# Antibody substitutions against a DUF732 protein

The target is the DUF732 domain-containing protein from Xylanimonas cellulosilytica.

Target sequence: MAVAAVLVLLTACSDDHAEFIERARASLDEGGNQNVSSMSDDDLADIGTAICLIATTEDPGLFQEAVDRAAIYHEQIGSQDDWDRLLVIAHETLCPEADPG

Starting antibody Fv, numbered sequentially along each chain: VH: EVKLEESGGGLVQPGGSLKLSCAASGFTSSIYVYSWVRQTPDKRLELVAATPFGTWRLYYPDSVKGRFTISRDRAKNTLYLQMSSLKSEDTAMYYCTRIDYGPGKQAFYWGQGTLVTVSA VL: DIVMTQSQKFMSTSVGDRVTVTCKASQNIGSYLAWYQQKPGQSPKGLIYSASNRNSGVPDRFIGSGSGTDFTLTISNVQSGDLAEYFCQQQYSPLYTFGAGTKLELK

This is the structural model for those sequences.
């Protein structure tokens, strides 16, 4: 008799973006960004991924895709100061080994 | 009005060093690439350094890798090119450039250039 | 490295004519190609991005086309102010490379 209580141990996938998202929201709020409350966690995760791909990829096609993806959020982030802070946060939380110099 | 202004060029002996500066002002786009592009006496254009979105990812062609370093001072809104171990083939007009990106749009900016002459 | 070839070093034309400048990439670069105009004593100016999109302020008579490896810049109704050198540039790789240039001269 097979009792199919399949305990699927989904290894808890670490949310690689959780720290980025938390720090990004705080940084944008502190900077006075008017759009951060309307941005989803998926939007912020997408930004963090794009930043790190721009910084790390050796694949030219992937580099261009990442630039285009980041550009989608140009209006929501809006200021260079906000982008500069997000670059630092992404480097520290998502791609710390991306240090080309 | 957007503006890129280079400075720091001059005459230098082989093996010498120079630091070029590029003052940037008036830019509003947040998605961009800064670069240094040189034009040699035969009019050819060659990228010598690029940094997309700021300071941590740096690209150099093999011709200058290890000798040139691009950097940025955000407080001064200034881009730099530190050049060392200069050779006669490094003689060129050096341009600071910026490409701004938006959804389906680009804008191109070039400074006026600064001349570097490497001669004994 | 991606080599950009402009096989025509010089082209002669007349005011009112149509001229086509060609550029060939050593590998498929999609549409990641720009065109620049440079007049004597000036820095280059961007004309075309993404193979076919005019930069702001560029007249409609400048027409970029192509994808993959073969690209053209067509200048219709040539004006005396169009007498300049034209460079293509690939932007597929962050290590941008340029063609050697094509100088447009008046007959």
């Amino acid at each position: 008799m097979a009792v199919a209580a399949v305990l699927v141990l989904l290894t808890a996938c670490s949310d690689d973006h959780a720290e980025f998202i938390e720090r990004a929201r705080a940084s944008l709020d502190e900077g006075g960004n008017q759009n951060v409350s309307s941005m989803s966690d998926d939007d912020l995760a997408d930004i963090g991924t794009a930043i790190c791909l721009i910084a790390t990829t050796e694949d030219p096609g992937l580099f261009q895709e990442a630039v285009d993806r980041a550009a989608i959020y140009h209006e929501q982030i809006g200021s260079q100061d906000d982008w500069d802070r997000l670059l630092v946060i992404a480097h520290e939380t998502l791609c710390p080994e991306a240090d080309p110099g | 009005e957007v503006k890129l202004e280079e400075s720091g060029g001059g005459l230098v002996q082989p093996g010498g060093s120079l630091k070029l500066s590029c003052a940037a002002s008036g830019f509003t786009s947040s998605i961009y690439v800064y670069s240094w592009v040189r034009q040699t006496p035969d009019k050819r254009l060659e990228l010598v350094a690029a940094t997309p979105f700021g300071t941590w990812r740096l690209y150099y062609p093999d011709s200058v890798k290890g000798r040139f370093t691009i950097s940025r001072d955000r407080a001064k809104n200034t881009l730099y090119l530190q050049m060392s171990s200069l050779k006669s083939e490094d003689t060129a007009m050096y341009y600071c450039t910026r490409i701004d990106y938006g959804p389906g749009k680009q804008a191109f900016y070039w400074g006026q250039g600064t001349l570097v002459t490497v001669s004994a | 490295d991606i080599v950009m070839t402009q096989s025509q070093k010089f082209m002669s034309t007349s005011v009112g004519d149509r001229v086509t400048v060609t550029c060939k990439a050593s590998q498929n670069i999609g549409s990641y190609l720009a065109w620049y105009q440079q007049k004597p004593g000036q820095s280059p100016k961007g004309l075309i991005y993404s193979a076919s999109n005019r930069n702001s302020g560029v007249p409609d008579r400048f027409i970029g086309s192509g994808s993959g490896t073969d690209f053209t810049l067509t200048i219709s109704n040539v004006q005396s102010g169009d007498l300049a050198e034209y460079f293509c540039q690939q932007q597929y790789s962050p290590l941008y490379t340029f063609g050697a240039g094509t100088k447009l001269e008046l007959k």

All structures and binding effects here are model predictions, so experiments might show something different.

## Heavy-chain R57Y and light-chain P94L

What happens when tyrosine replaces an arginine and leucine replaces a proline?

Prediction: Computed binding is about unchanged, so the starting design remains the incumbent, the best so far. Heavy-chain Tyr57 gives up arginine's salt bridge to target Glu58 but adds contact with target Thr56 and a hydrogen bond to the target Cys95 backbone. Light-chain Leu94 meets target Phe63 as proline does. Gains and losses may cancel.

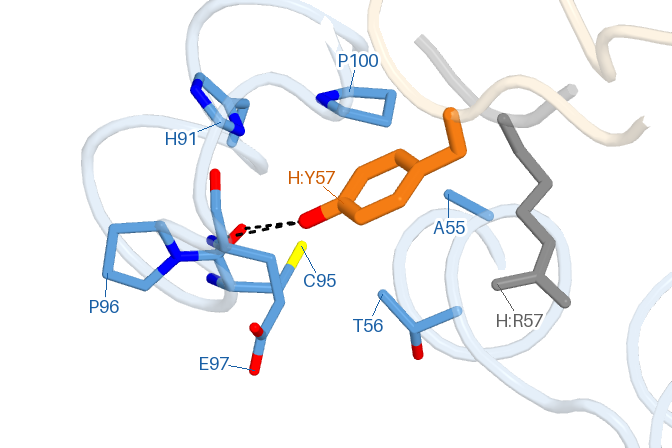
Heavy-chain R57Y near target Ala55, Thr56 and Cys95, with the old side chain gray, the new one orange and target residues blue. In every panel, a dashed line is a polar contact in that particular model; some don't hold up in repeat predictions, and the text doesn't count them.

## Heavy-chain F53K and G102E

How does the interface respond to these new charges?

Prediction: Computed binding goes down sharply, and the incumbent stays. Heavy-chain Phe53 lies against target Ile54 and Leu87, while heavy-chain Gly102 grazes target Ala71. The mutant cannot be placed reliably. Lysine plausibly suits that hydrophobic patch poorly, though the glutamate may also contribute.

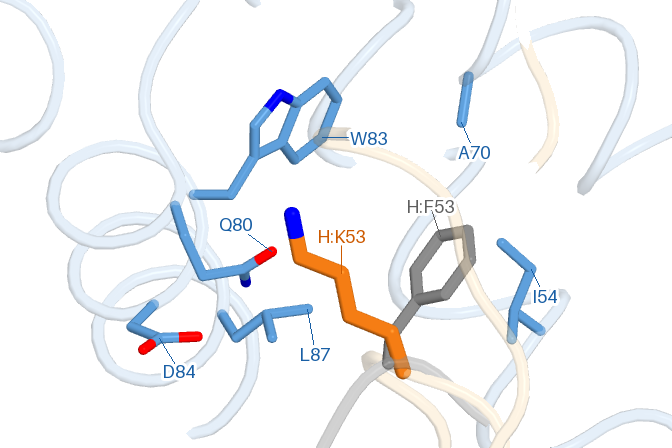
Heavy-chain F53K, overlaid on the earlier pose, near target Ile54, Trp83 and Leu87.

## Heavy-chain P52F and L58I

Does reshaping these hydrophobic side chains matter?

Prediction: Computed binding holds roughly level, and neither substitution is kept. Heavy-chain Phe52 retains proline's contact with target Phe63 but not Ile54, and heavy-chain Ile58 lets go of target Gly101. The extra aromatic bulk finds no new partner.

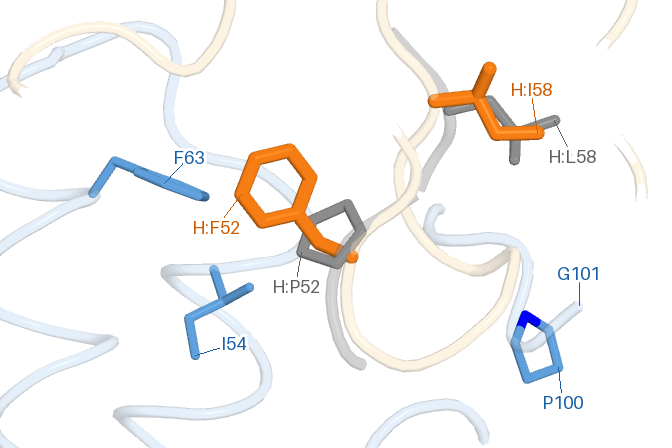
Heavy-chain P52F and L58I with target Ile54, Phe63 and Gly101.

## Heavy-chain I31Y, Y32N and P52L

What follows from shifting a tyrosine one position and replacing a proline?

Prediction: This mutant is predicted to impair binding and is set aside. Heavy-chain Tyr31 adds target Ile54 and His74 to isoleucine's contacts. However, heavy-chain Asn32 loses target Gln80, heavy-chain Leu52 loses target Ile54, and heavy-chain Phe53 leaves target Leu87. These scattered losses may outweigh the larger ring's reach.

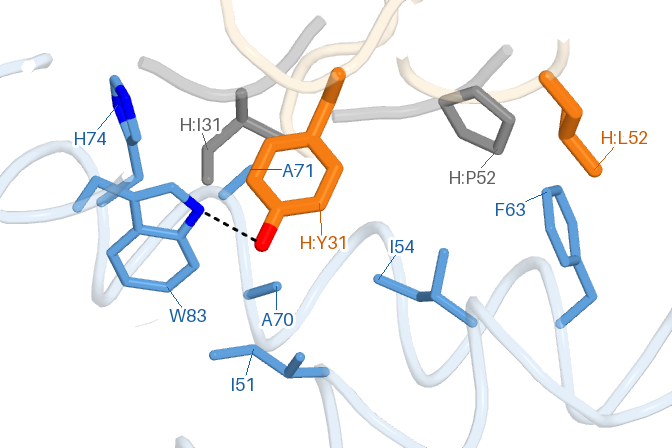
Heavy-chain I31Y and P52L with target Ile54, Phe63, His74 and Trp83.

## Heavy-chain L58K and G102D

What do a lysine and an aspartate do at these lightly engaged positions?

Prediction: Computed binding goes up, and the mutant becomes the incumbent. Heavy-chain Lys58 touches target Gly101 as leucine did, and heavy-chain Asp102 skims target His74 instead of Ala71. Heavy-chain Ile31 gains target Ala71, while heavy-chain Pro52 loses target Ile54. These small shifts do not explain the gain.

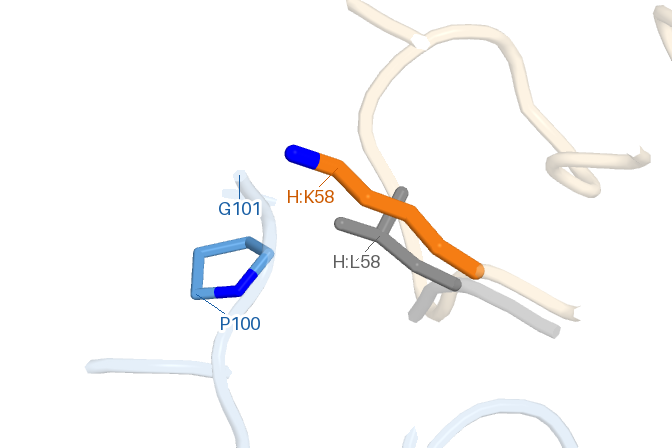
Heavy-chain L58K beside target Pro100 and Gly101.

## Heavy-chain Y101S

What is the effect of keeping a hydroxyl while removing the ring?

Prediction: Y101S is predicted to impair binding severely, so tyrosine stays. Heavy-chain Tyr101 rests on target Val67, whereas the mutant has no dependable bound structure. Serine is probably too short and polar to cover that nonpolar spot on the helix.

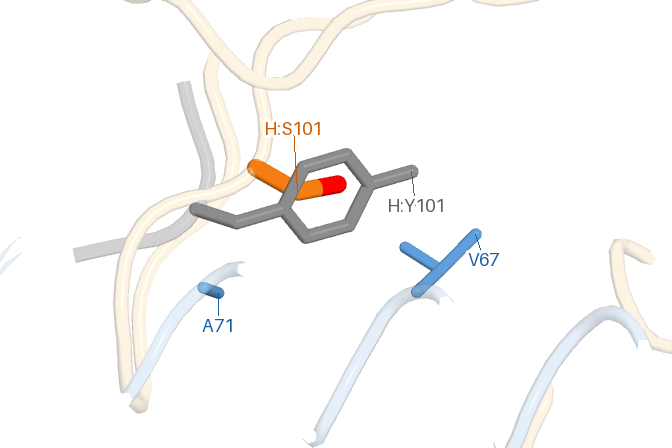
Heavy-chain Y101S with target Val67 and Ala71.

## Heavy-chain R98K, Y101W and P103A

How does CDR-H3 fare with a larger ring between smaller residues?

Prediction: Computed binding goes down, and the incumbent stands. Heavy-chain Lys98 preserves the hydrogen bond to target Gln80, heavy-chain Trp101 covers target Ala71 as well as Val67, and the heavy-chain Ala103 backbone gains a hydrogen bond to target His74. The contacts do not account for the decline; losing proline might loosen the loop.

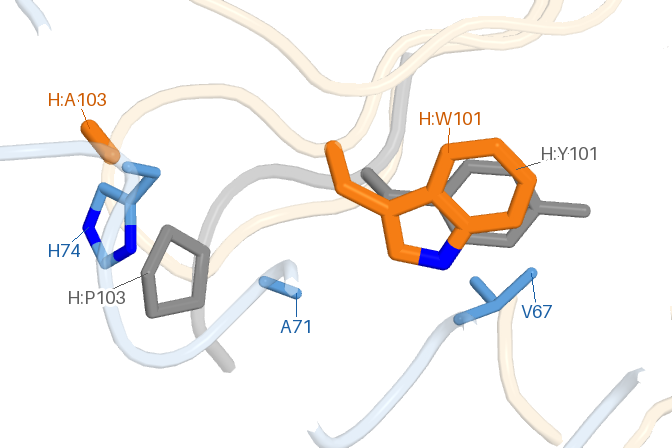
Heavy-chain Y101W and P103A with target Val67, Ala71 and His74.

## Heavy-chain I31F and W56M

What if one loop gains an aromatic residue and another gives one up?

Prediction: The pair is predicted to impair binding and is dropped. Heavy-chain Trp56 spans target Ile51, Ala55, Leu87, His91, Cys95, Ala98 and Pro100, of which methionine reaches only Leu87 and His91. Heavy-chain Phe31 adds target His74. Losing the broad indole surface is a likely cause, though it is not tested alone.

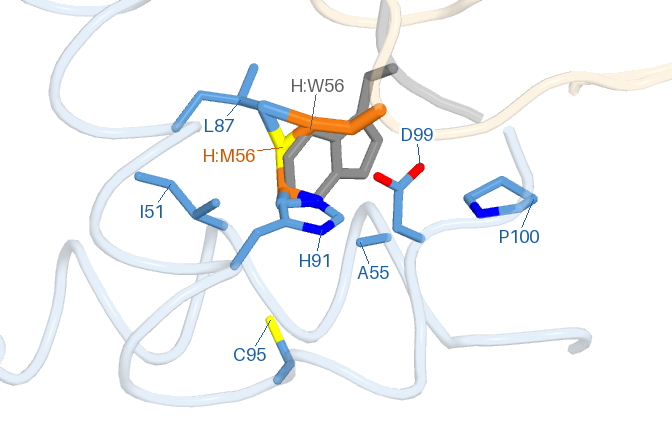
Heavy-chain W56M with target Ile51, Leu87, His91 and Pro100.

## Heavy-chain F53I and R98L, light-chain Y92R

What comes of replacing these aromatics and an arginine?

Prediction: Computed binding goes down steeply, leaving the incumbent in place. Beforehand, heavy-chain Phe53 meets target Ile54 and Leu87, heavy-chain Arg98 hydrogen-bonds to target Gln80, and light-chain Tyr92 covers target Pro60 and Gly61. The mutant's placement is uncertain, and no single substitution can be blamed.

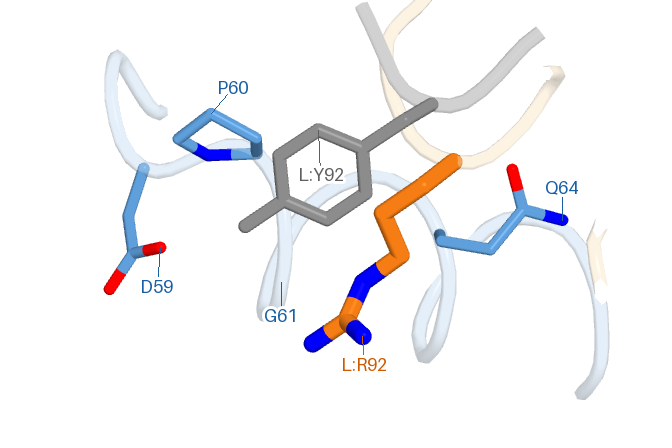
Light-chain Y92R with target Pro60, Gly61 and Gln64.

## Heavy-chain S30V, Y101L and D102R

How do aliphatic replacements combine with a charge reversal?

Prediction: Computed binding barely moves, and the incumbent is retained. Heavy-chain Val30 extends serine's packing from target Trp83 to Gly78, Ser79 and Gln80. Heavy-chain Leu101 still meets target Val67, and heavy-chain Arg102 settles against target His74. Losses elsewhere, including the hydrogen bond from heavy-chain Tyr32 to target Asp84, may offset the new packing.

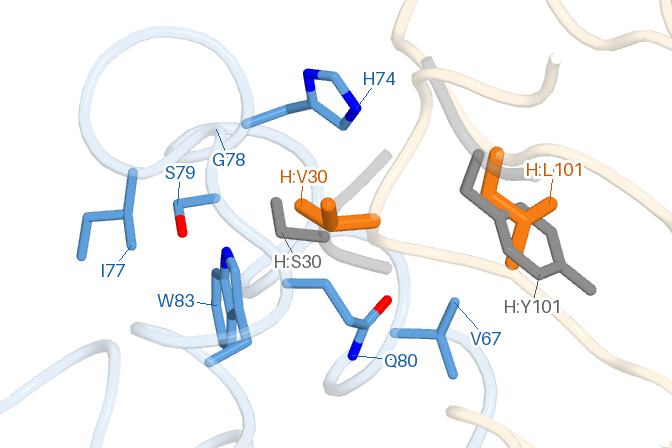
Heavy-chain S30V and Y101L with target Val67, Gln80 and Trp83.

## Heavy-chain S29Y and Y34F, light-chain Y92R

What results from adding one tyrosine and replacing others?

Prediction: Computed binding goes down, so nothing carries forward. Heavy-chain Tyr29 reaches target His74, Ser79, Gln80 and Trp83, where serine only brushes Gln80, but heavy-chain Phe34 has no lasting contact. Light-chain Arg92 keeps target Gly61 while losing Pro60 and the hydrogen bond to Gln64. A flat ring may fit that site better.

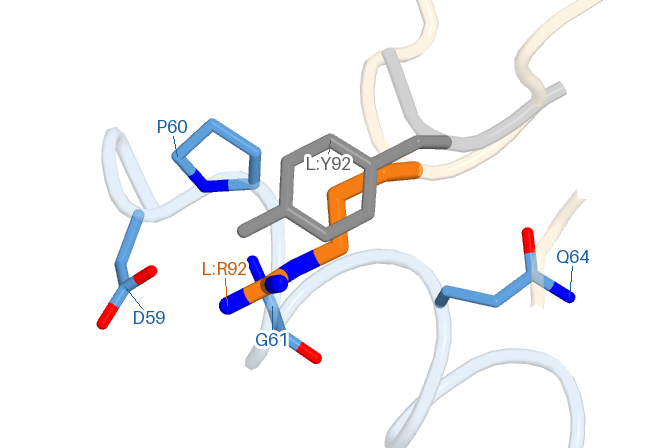
Light-chain Y92R beside target Asp59, Pro60, Gly61 and Gln64.

## Heavy-chain I31L and Y32F, light-chain Y32N

What happens when both chains change Tyr32, alongside an isoleucine-to-leucine swap?

Prediction: These substitutions are predicted to impair binding and are discarded. Heavy-chain Leu31 keeps isoleucine's contacts and adds target His74. Heavy-chain Phe32 still touches target Gln80 but lacks the hydroxyl that bonds to Asp84. Light-chain Asn32 loses the hydrogen bond to target Asp68 and scarcely reaches Gln64. The missing polar contacts may be responsible.

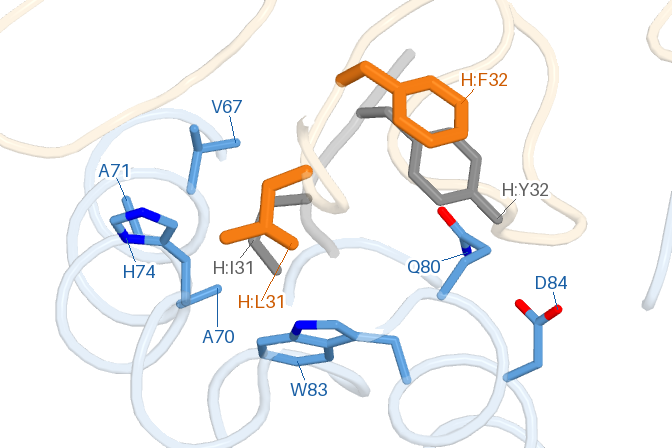
Heavy-chain I31L and Y32F with target Ala70, Gln80, Trp83 and Asp84.

## Heavy-chain Y101L

What does this leucine do on its own?

Prediction: Computed binding goes down, and tyrosine is retained. Heavy-chain Leu101 keeps target Val67, but heavy-chain Tyr32 loses target Gln80 and Asp84, suggesting that the ring at heavy-chain position 101 helps seat the antibody. Since Y101L is roughly neutral alongside heavy-chain S30V and D102R, that pair appears to compensate.

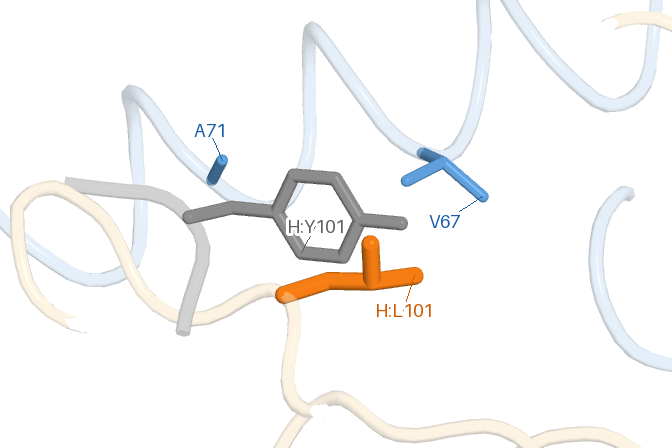
Heavy-chain Y101L with target Val67 and Ala71.

## Heavy-chain T28D and Y101R, light-chain Y32D

How does this acidic target receive an arginine accompanied by aspartates?

Prediction: The mutant is predicted to impair binding and is not adopted. Heavy-chain Arg101 trades packing on target Val67 for a salt bridge to Asp68. Light-chain Asp32 loses target Gln64 and Asp68, perhaps through charge repulsion, while heavy-chain Asp28 makes firmer contact with target Gln80. The salt bridge seemingly cannot replace what the tyrosines provide.

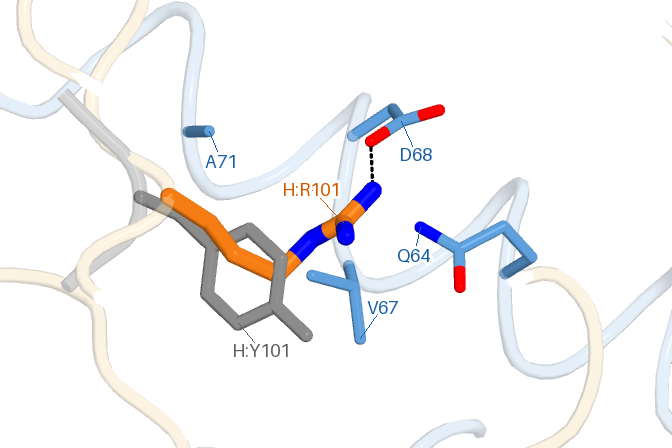
Heavy-chain Y101R with target Gln64, Val67 and Asp68.

## Heavy-chain S29D, P52I and Q106R

What is the effect of new charges together with a branched hydrophobic residue?

Prediction: The combination is predicted to improve binding and becomes the incumbent. Heavy-chain Asp29 meets target His74 and hydrogen-bonds to the target Gln80 backbone. Heavy-chain Ile52 touches target Ile54 as well as Phe63. Heavy-chain Arg106 forms a salt bridge to target Asp68 from a previously idle position, leaving heavy-chain Tyr101 in place. Any of these may help, despite lost hydrogen bonds from heavy-chain Tyr32 and Arg98.

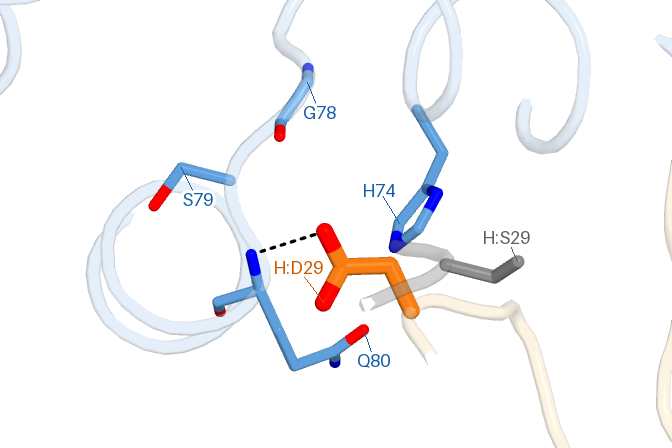
Heavy-chain S29D with target His74, Ser79 and Gln80.

## Heavy-chain D102K

Does reversing this charge alone make a difference?

Prediction: Computed binding goes up, and lysine joins the incumbent. Both aspartate and lysine merely graze target Ala71, although heavy-chain Trp56 gains target Pro100. Direct contact explains little. Lysine plausibly suits the target's overall negative charge better than aspartate, whose earlier gain came paired with heavy-chain L58K.

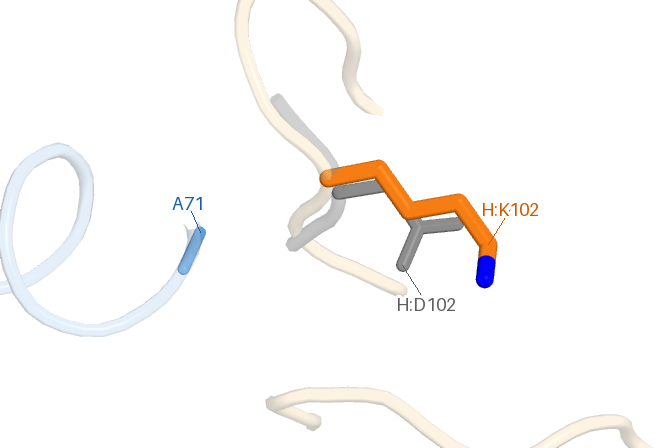
Heavy-chain D102K near target Ala71.

## Light-chain Y92F

What does this tyrosine's hydroxyl contribute?

Prediction: Computed binding is essentially the same, so the incumbent keeps tyrosine. Light-chain Phe92 loses the hydrogen bond to the target Gly61 backbone, yet still covers target Pro60 and Gly61 and bonds to Gln64 through its own backbone. The ring appears to matter more than the hydroxyl.

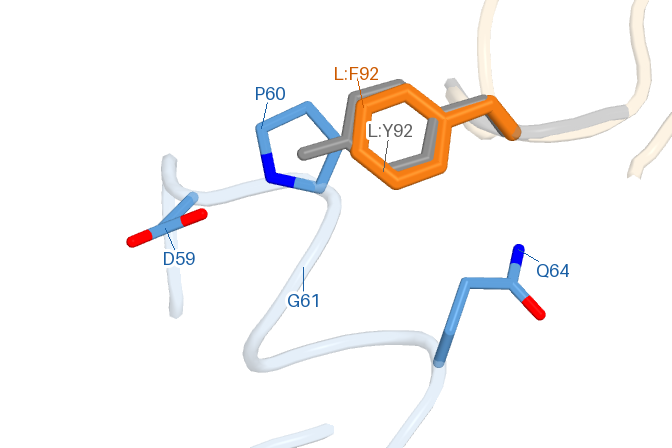
Light-chain Y92F with target Pro60, Gly61 and Gln64.

## Heavy-chain S30G, V33M and T55Y

What follows when one side chain disappears and the others grow?

Prediction: Computed binding goes up, and all three substitutions are kept. Heavy-chain Thr55 offered only a backbone hydrogen bond to target Gly101. Its replacement, tyrosine, lies against target Ile51, Ile54 and Leu87 and hydrogen-bonds to Trp83, taking over the patch from heavy-chain Phe53. Heavy-chain Gly30 preserves a backbone bond to target Gln80, and heavy-chain Met33, like valine, makes no stable contact. T55Y is a plausible contributor but is not isolated.

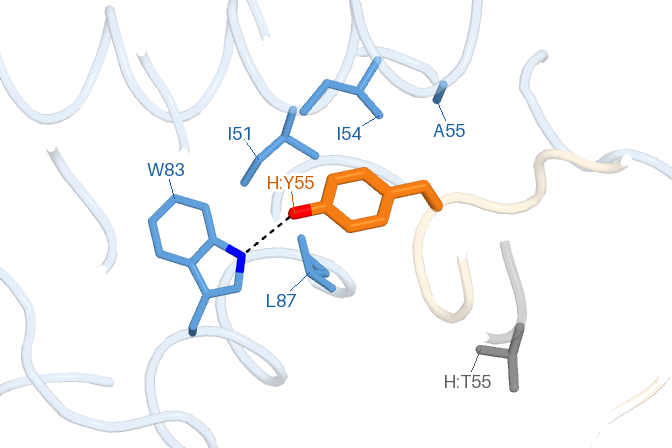
Heavy-chain T55Y, with the old binder overlaid on the new pose, near target Ile51, Ile54, Trp83 and Leu87.

## What this target wants from a binder

The best design carries heavy-chain S29D, S30G, V33M, P52I, T55Y, L58K, G102K and Q106R with the original light chain. Its computed binding is far better than the starting design's, and its interface is modelled with confidence.

Final sequence: VH: EVKLEESGGGLVQPGGSLKLSCAASGFTDGIYMYSWVRQTPDKRLELVAATIFGYWRKYYPDSVKGRFTISRDRAKNTLYLQMSSLKSEDTAMYYCTRIDYKPGKRAFYWGQGTLVTVSA VL: DIVMTQSQKFMSTSVGDRVTVTCKASQNIGSYLAWYQQKPGQSPKGLIYSASNRNSGVPDRFIGSGSGTDFTLTISNVQSGDLAEYFCQQQYSPLYTFGAGTKLELK

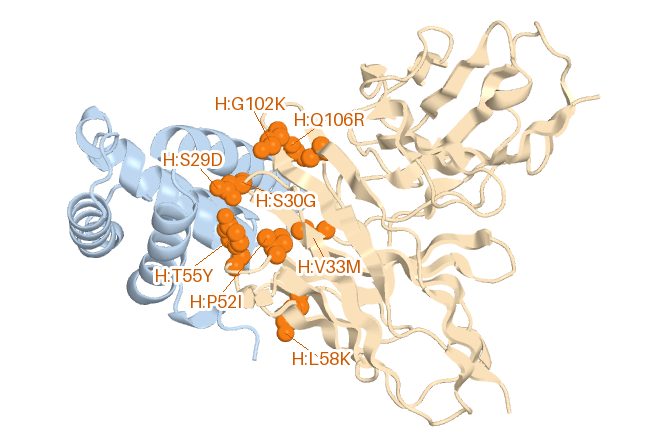
The whole final complex, with the target pale blue, the binder pale orange and side chains that differ from the start as orange spheres.

The predictions favor aromatic cover for the target's nonpolar helical surfaces. The clearest case is heavy-chain Tyr101 on target Phe63 and Val67. Heavy-chain Tyr55 fills the patch around target Ile51, Ile54 and Leu87, heavy-chain Trp56 covers target Leu87 and His91, and either tyrosine or phenylalanine at light-chain position 92 suits target Pro60 and Gly61. Branched side chains complete the packing, with heavy-chain Ile31 against target Ala70 and Trp83 and heavy-chain Ile52 against target Ile54 and Phe63.

Around this core, the favored designs place heavy-chain Asp29 by target Gln80, light-chain Tyr32 on target Gln64 and heavy-chain Arg106 opposite target Asp68, with lysine preferred over aspartate at heavy-chain position 102.

The predictions argue against shrinking heavy-chain Tyr101. With less certainty, because the substitutions come in groups, they also disfavor methionine at heavy-chain position 56 and charges in place of the rings at heavy-chain positions 53 and 101 or light-chain positions 32 and 92. Charge appears most useful where it leaves the aromatic packing intact.